Biochemist: How does an antibody grip a patch rich in charged side chains and exposed backbone, with little hydrophobic surface? That is the problem at this site on a putative bacterial helix-turn-helix transcriptional regulator.

The target: MIKVKLRQAMQAFSGKTGEKVTYNEIAEKTGLSKSTLEAIGSRQDYNTTLATINSLCKFFECDVSDLLEYTKE

The starting antibody Fv: VH: EVQLVQSGAEVKKPGASVKVSCKASGYTFTDYFMHWVRQAPGQGLEWIGYIDPDEGPTTYARKFQGRVTMTADTSTSTVYMELSSLRSEDTAVYYCARLSSRPSAYFAYWGQGTLVTVSS VL: DVQVTQSPSSLSASVGDRVTITCRSSQSVYRYNGKDFFSWYLHKPGKAPQLLIYESSKRASGVPDRFSGSGSGTDFTLTISSLQPEDFATYYCQQSYYGIITFGQGTKVEIK

Structure prediction before any mutation:
């Protein structure tokens, strides 16, 4: 299964900037809904798009490998 | 409007501890880190560290690790900074401060300051 | 640890003088989305520090046009184009790198 490490990315970003990042801020800057972000952060079976992953990588200024993880089931 | 209101001045003897409070209002308390900065007489500004008031993760400047403890009480929107093993050089005005909502790490809001005097 | 060296440590000037204060960071300051994590403050005794410049060059709200900031990388400058009586104070630069905040030592601007 491929998982989105959204909460880990948020923690790393908060550490780099010294400012706490929230779902509200990510939604405002990326155009994603808060409910979509909450679903990505909490649900293993939530479908998302490569466009969404691209937006998150751009926001965090990170690589895909910082955001996605493949785990054998 | 954002306001940060600190506890009153303290006089302490060397070796004691001091706990300074900072009550926040006008924003969602758990959405921002709270920082502490001090200034000793005739000295510059010195960053002490910050706390995430949501469950309490902290980051301290190397100089203060082992002597400083920060805590938060979300029910009162209050942050505390405790400095232990006080020395005369810890005499300073202590400020709580909050960053702007933009990710560029500048202090937009400051408490009024708390004078801590350490003397024998 | 990032160190920030501010110069001069003090200066004497007259009203109307042009004042320049510099800061040098031991490494390039942190940038996110093209914005430098570098700021300047004015500090007077008995008051909290006042933000003057953020993101290296942007004036904070209510800050007069005579204040300007410039620089990038490791070298940053605050300029006061025509010093006014209320500008006699101590000035601090500040950087942030991975959540760690460092202030310069300060520059005290005194009346000649």
């Amino acid at each position: 299964m491929i998982k989105v490490k959204l909460r880990q990315a948020m923690q790393a970003f908060s550490g780099k900037t010294g400012e706490k990042v929230t779902y509200n801020e990510i939604a405002e800057k990326t155009g994603l809904s808060k409910s979509t972000l909450e679903a990505i952060g909490s649900r293993q079976d939530y479908n998302t798009t490569l466009a969404t992953i691209n937006s998150l990588c751009k926001f965090f200024e990170c690589d895909v490998s910082d955001l996605l993880e493949y785990t054998k089931e | 409007e954002v306001q940060l209101v600190q506890s009153g001045a303290e006089v302490k003897k060397p070796g004691a501890s001091v706990k300074v409070s900072c009550k926040a209002s006008g924003y969602t308390f758990t959405d921002y880190f709270m920082h502490w900065v001090r200034q000793a007489p005739g000295q510059g500004l010195e960053w002490i560290g910050y706390i995430d008031p949501d469950e309490g993760p902290t980051t301290y400047a190397r100089k203060f690790q082992g002597r400083v403890t920060m805590t938060a009480d979300t029910s009162t929107s209050t942050v505390y900074m405790e400095l232990s093993s006080l020395r005369s050089e810890d005499t300073a005005v202590y400020y709580c401060a909050r960053l702007s909502s933009r990710p560029s790490a500048y202090f937009a809001y400051w408490g009024q300051g708390t004078l801590v005097t350490v003397s024998s | 640890d990032v160190q920030v060296t501010q110069s001069p440590s003090s200066l004497s000037a007259s009203v109307g003088d042009r004042v320049t204060i510099t800061c040098r960071s031991s490494q390039s300051v942190y940038r996110y989305n093209g914005k430098d994590f570098f700021s300047w403050y004015l500090h007077k005794p008995g008051k909290a520090p006042q933000l003057l410049i953020y993101e290296s060059s942007k004036r904070a709200s209510g800050v007069p046009d005579r204040f300007s900031g410039s620089g990038s990388g490791t070298d940053f400058t605050l300029t006061i184009s025509s010093l006014q009586p209320e500008d006699f104070a101590t000035y601090y630069c500040q950087q942030s790198y991975y959540g760690i905040i460092t202030f310069g030592q300060g520059t005290k601007v005194e009346i000649k």

Structural biologist: All the structures and binding effects here are computed, not measured. Numbering runs sequentially along each chain, not by an antibody scheme. Initially, the heavy chain covers the target loop from G18 to T22, while the light chain meets the preceding helix end and target F59 and E61. Each trial mutates the best design so far, the template.

Biochemist: What happens with heavy-chain F33->L + light-chain R31->K?

Structural biologist: The calculation strongly disfavors it. Heavy-chain F33 lies against target S14, G18, E19 and K20, whereas light-chain R31 only grazes target E61. Leucine may cover that loop less well than a flat ring, but the variant has no reliable pose, and either mutation could contribute.

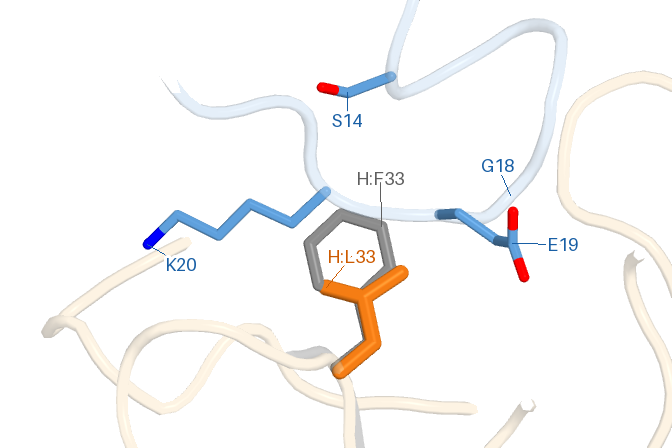
Heavy-chain F33->L overlaid on the template's pose, with the old side chain gray, the new one orange, and target S14, G18, E19 and K20 blue. Throughout, dashed lines are the polar contacts of just the one model drawn; only those that persist from model to model count as bonds in the text.

Biochemist: And heavy-chain D31->H + F33->Q?

Structural biologist: That is also heavily disfavored. It changes the aspartate resting on target T22 and swaps the ring for a flexible amide. Lost packing is plausible, though the new contacts cannot be predicted with confidence.

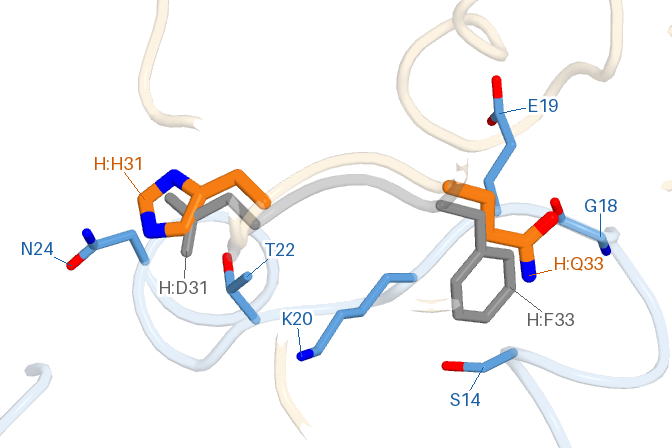
Heavy-chain D31->H + F33->Q on the template's pose, with target S14, G18, E19, K20, T22 and N24.

Biochemist: How about heavy-chain D52->E + light-chain Y32->K?

Structural biologist: It is disfavored by a wide margin. Heavy-chain D52 forms a salt bridge with target K20, and light-chain Y32 contacts target F13, F59 and E61, hydrogen-bonding to the F59 backbone. Glutamate keeps the charge but lengthens the reach, and lysine lacks the ring. Without a dependable pose, both remain suspects.

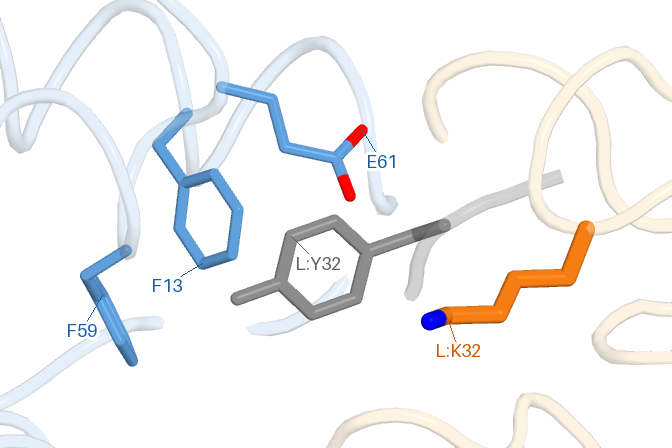
Light-chain Y32->K on the template's pose, with target F13, F59 and E61.

Biochemist: What does heavy-chain A105->K + light-chain G99->S do?

Structural biologist: The calculation disfavors it. Heavy-chain A105 brushes target T17 and E19, and light-chain G99 bonds backbone to backbone with target G15. Lysine may fit poorly, or serine may strain a conformation open to glycine, but the variant's placement is uncertain.

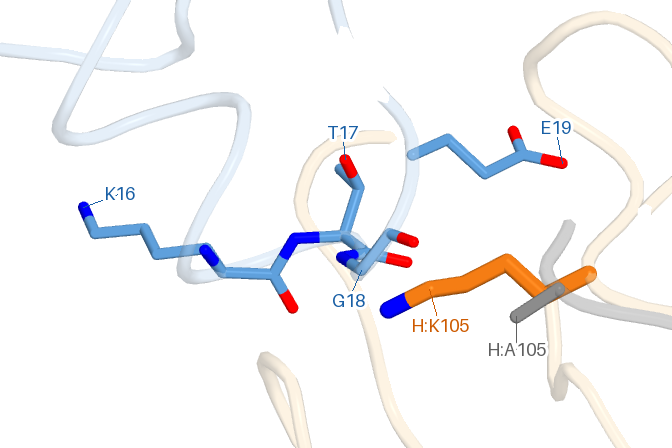
Heavy-chain A105->K on the template's pose, with target K16, T17, G18 and E19.

Biochemist: And heavy-chain F33->N + light-chain Y32->S?

Structural biologist: Strongly disfavored, with no trustworthy pose. Small polar groups replace the rings over the target loop and beside target F13, presumably sacrificing packing in both places.

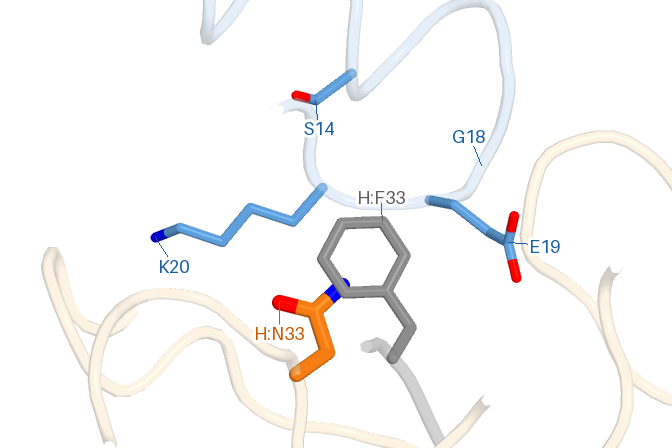
Heavy-chain F33->N with target S14, G18, E19 and K20.

Biochemist: What about light-chain N33->Q + I101->F?

Structural biologist: The calculation favors it, and both mutations enter the template. Light-chain Q33 keeps the backbone hydrogen bond to target E61. Light-chain F101 reaches target G18, where isoleucine made no steady contact; glycine, lacking a side chain, lets a ring approach closely.

Heavy-chain Y50 now also meets target G18, heavy-chain H35 bonds to that glycine's backbone, and heavy-chain R102 gains a salt bridge to target E19. Light-chain Y98 loses its backbone bond to target K16. A closer fit around the loop may explain the gain, though neither mutation is tested alone.

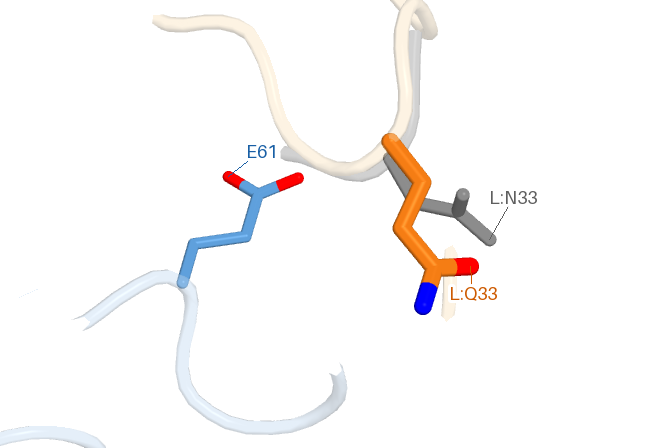
Light-chain N33->Q with target E61.

Biochemist: How does heavy-chain Y50->A + D54->L fare?

Structural biologist: About the same, so the template stays. Alanine gives up the contact with target G18, and leucine the salt bridge to target K20. Heavy-chain H35 loses its bond too, while the backbone bond to target K16 passes from light-chain G99 to Y98. The contacts don't explain why these losses cost so little.

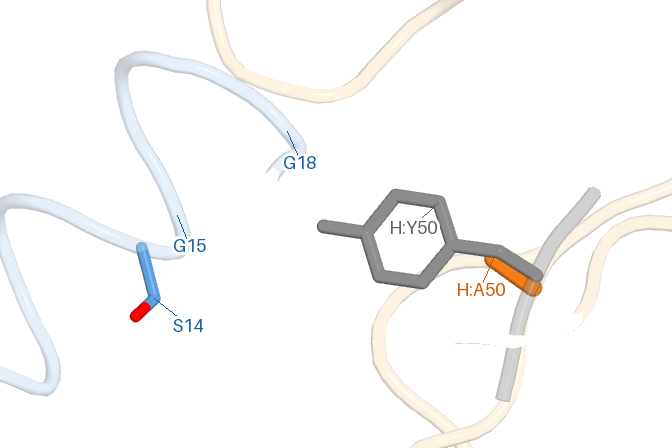
Heavy-chain Y50->A with target S14, G15 and G18.

Biochemist: And heavy-chain R102->G + light-chain Y98->D?

Structural biologist: The calculation is essentially indifferent, and neither is kept. The arginine lies against target F13, pairs with E19 and E25, and hydrogen-bonds along the loop; glycine retains almost none of that. However, light-chain D98 trades packing against target K16 for a backbone bond. Heavy-chain P103 also reaches target F13, and light-chain Y32 and Q33 gain contacts with target F59 and K58, respectively. These gains may compensate.

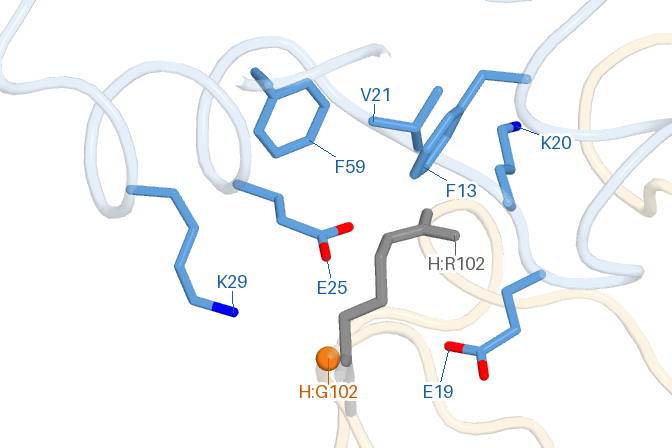
Heavy-chain R102->G with target F13, E19, K20, V21, E25, K29 and F59.

Biochemist: What comes of light-chain Y32->D + F101->E?

Structural biologist: It is sharply disfavored. The rings against target F13, E61 and G18 become carboxylates, and no reliable pose emerges. Repulsion from target E61 and the cost of burying charge near G18 are plausible reasons.

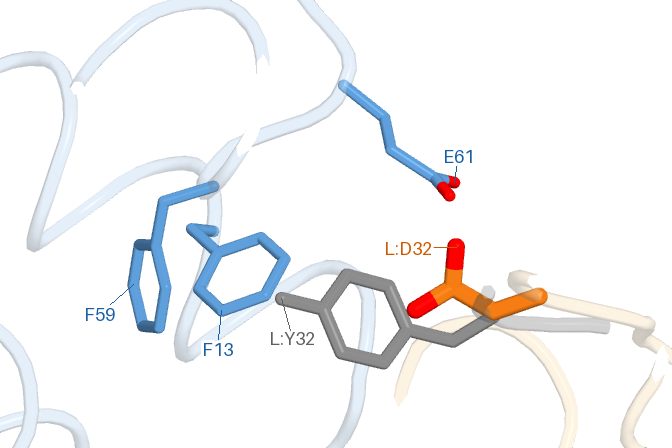
Light-chain Y32->D on the template's pose, with target F13, F59 and E61.

Biochemist: And heavy-chain R102->Q + S104->N?

Structural biologist: That trial is disfavored. Glutamine hydrogen-bonds to target K29 but cannot form arginine's salt bridges with target E19 and E25. Heavy-chain N104 bonds through its backbone to target E19, which serine only skimmed. This and other new bonds apparently fail to replace the arginine's network.

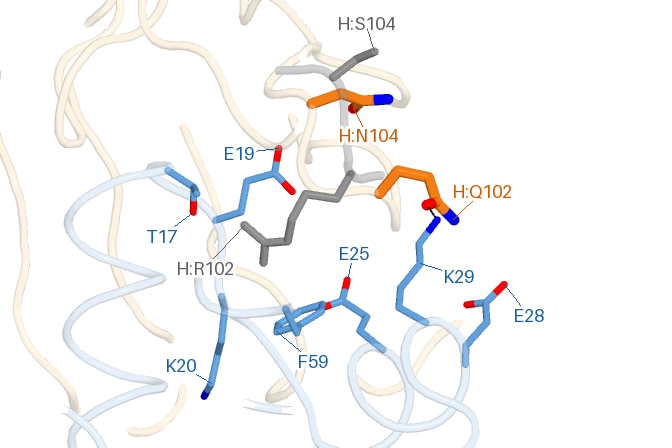
Heavy-chain R102->Q + S104->N with target T17, E19, K20, E25, E28, K29 and F59.

Biochemist: What about heavy-chain R102->S + S104->A?

Structural biologist: The calculation disfavors it strongly. Heavy-chain A104 gains a backbone bond to target E19, but S102 hardly reaches that glutamate. Heavy-chain H35 and Y50 also let go of target G18, and light-chain Q33 loses its bond to target E61. Since the glycine variant is tolerated, the cost of removing arginine probably depends on accompanying mutations and how the interface resettles.

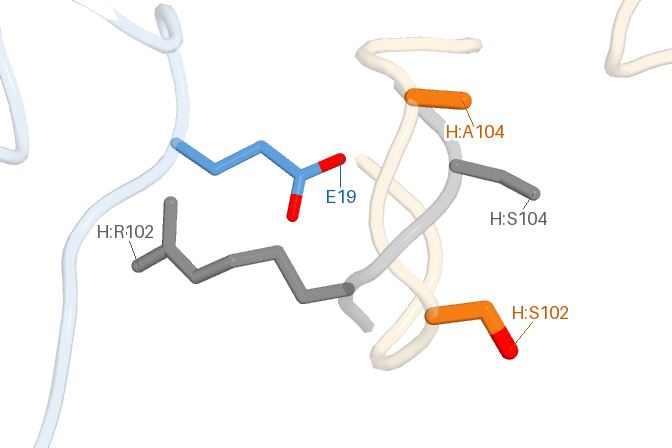
Heavy-chain R102->S + S104->A beside target E19, with the template overlaid on the new pose.

Biochemist: How does heavy-chain F33->Q + S100->R come out?

Structural biologist: Heavily disfavored. Glutamine still contacts target E19 and K20 and bonds to the E19 backbone, but loses the ring's packing against S14 and G18. Heavy-chain Y50 also leaves target G18, and light-chain G99 loses its bond to target K16. The new arginine, like the serine, only grazes target E19. A hydrogen bond seems a poor exchange for broad coverage of the loop.

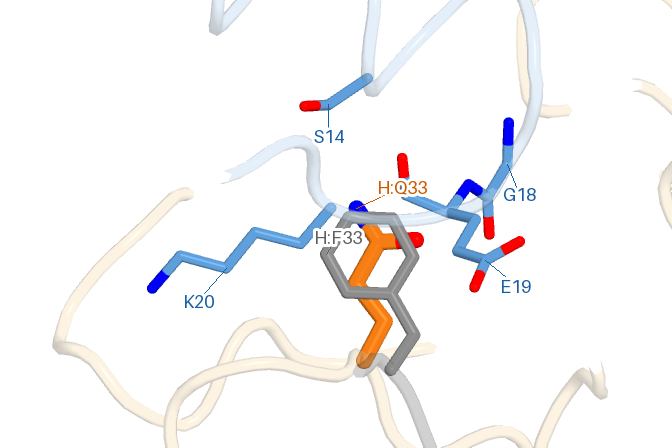
Heavy-chain F33->Q with target S14, G18, E19 and K20.

Biochemist: And heavy-chain A105->N + light-chain Y98->D?

Structural biologist: This pair is favored by the calculation and joins the template. Alanine simply rests against target E19; asparagine keeps that contact and adds hydrogen bonds to E19 and the target T17 backbone. Light-chain D98 again bonds backbone to backbone with target K16, while light-chain Y30 leaves target T17. The short amide appears well matched to the loop's polar groups, but its contribution isn't isolated.

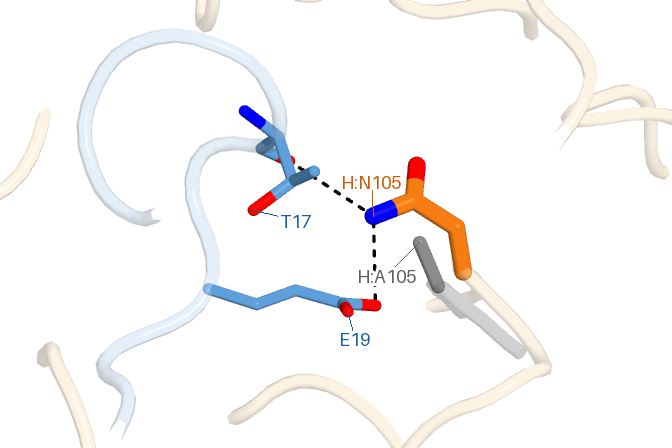
Heavy-chain A105->N with target T17 and E19.

Biochemist: What happens with heavy-chain F33->E + L99->K?

Structural biologist: It is disfavored by a large margin. Charges replace both the ring over the loop and the leucine against target E19. Lysine could in principle pair with that glutamate, but no convincing pose supports this. Lost packing and the cost of stripping water from charges may dominate.

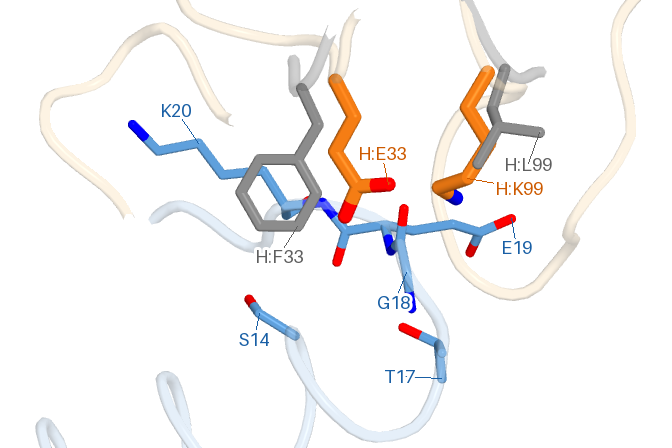
Heavy-chain F33->E + L99->K on the template's pose, with target S14, T17, G18, E19 and K20.

Biochemist: And heavy-chain T30->D + light-chain Q33->H?

Structural biologist: Neither favored nor disfavored, so the template stands. The positions keep their bonds to target K20 and E61, respectively. These use the binder's backbone, which may explain the tolerance. Histidine adds packing against target E61 and a bond to the target K58 backbone, while heavy-chain R102 loses its bond to the target E19 backbone.

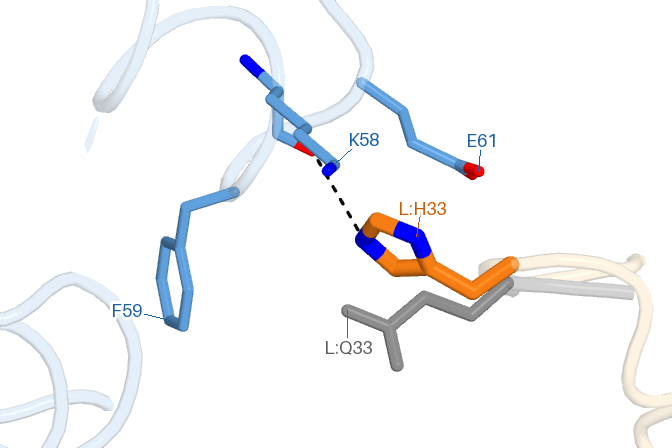
Light-chain Q33->H with target K58, F59 and E61.

Biochemist: What about heavy-chain D31->Q + H35->A?

Structural biologist: The calculation strongly disfavors it. Glutamine alters the residue against target T22, and alanine cannot make histidine's bond to the target G18 backbone. Either could matter, and the pose is too uncertain to say more.

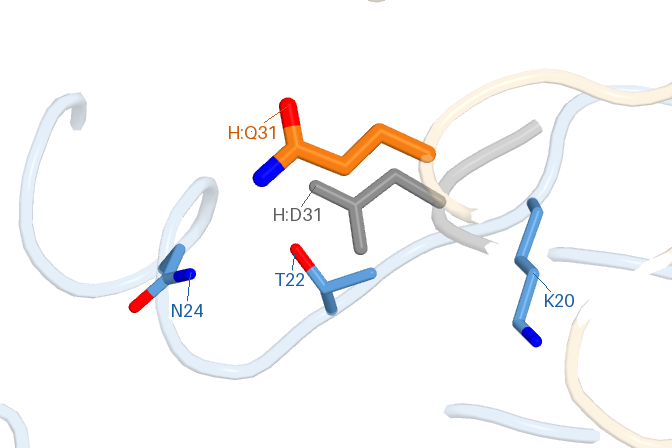
Heavy-chain D31->Q on the template's pose, with target K20, T22 and N24.

Biochemist: Which design is best overall?

Structural biologist: The one carrying heavy-chain A105->N and light-chain N33->Q + Y98->D + I101->F. It is strongly favored over the start, and its interface is confidently predicted.

Its sequence: VH: EVQLVQSGAEVKKPGASVKVSCKASGYTFTDYFMHWVRQAPGQGLEWIGYIDPDEGPTTYARKFQGRVTMTADTSTSTVYMELSSLRSEDTAVYYCARLSSRPSNYFAYWGQGTLVTVSS VL: DVQVTQSPSSLSASVGDRVTITCRSSQSVYRYQGKDFFSWYLHKPGKAPQLLIYESSKRASGVPDRFSGSGSGTDFTLTISSLQPEDFATYYCQQSYDGIFTFGQGTKVEIK

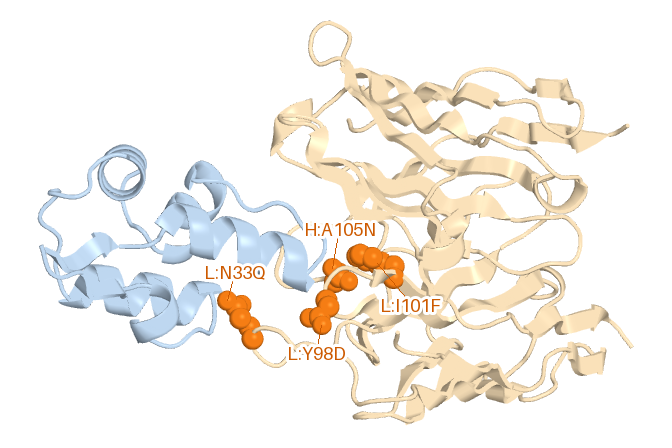
The final complex, with the target pale blue, the binder pale orange, and side chains that differ from the start as orange spheres.

Biochemist: So what does this target want from a binder?

Structural biologist: The predictions favor rings around target G18, notably heavy-chain F33 and light-chain F101, with heavy-chain H35 bonding to its backbone. Another ring, light-chain Y32, covers target F13 and E61. Complementary polar groups surround these: an acid at heavy-chain 52 for target K20, arginine at heavy-chain 102 for target E19 and E25, and a short amide at heavy-chain 105 for target T17 and E19. Light-chain D98 and G99 hold the helix end through their backbones.

Heavy-chain 30, 50 and 54 and light-chain 33 look more forgiving, while replacing heavy-chain R102 gives mixed results. Although paired mutations limit what can be assigned to one position, the predictions argue most consistently against swapping heavy-chain F33 or light-chain Y32 for nonaromatic residues, or putting charges where heavy-chain L99 and light-chain F101 meet the loop.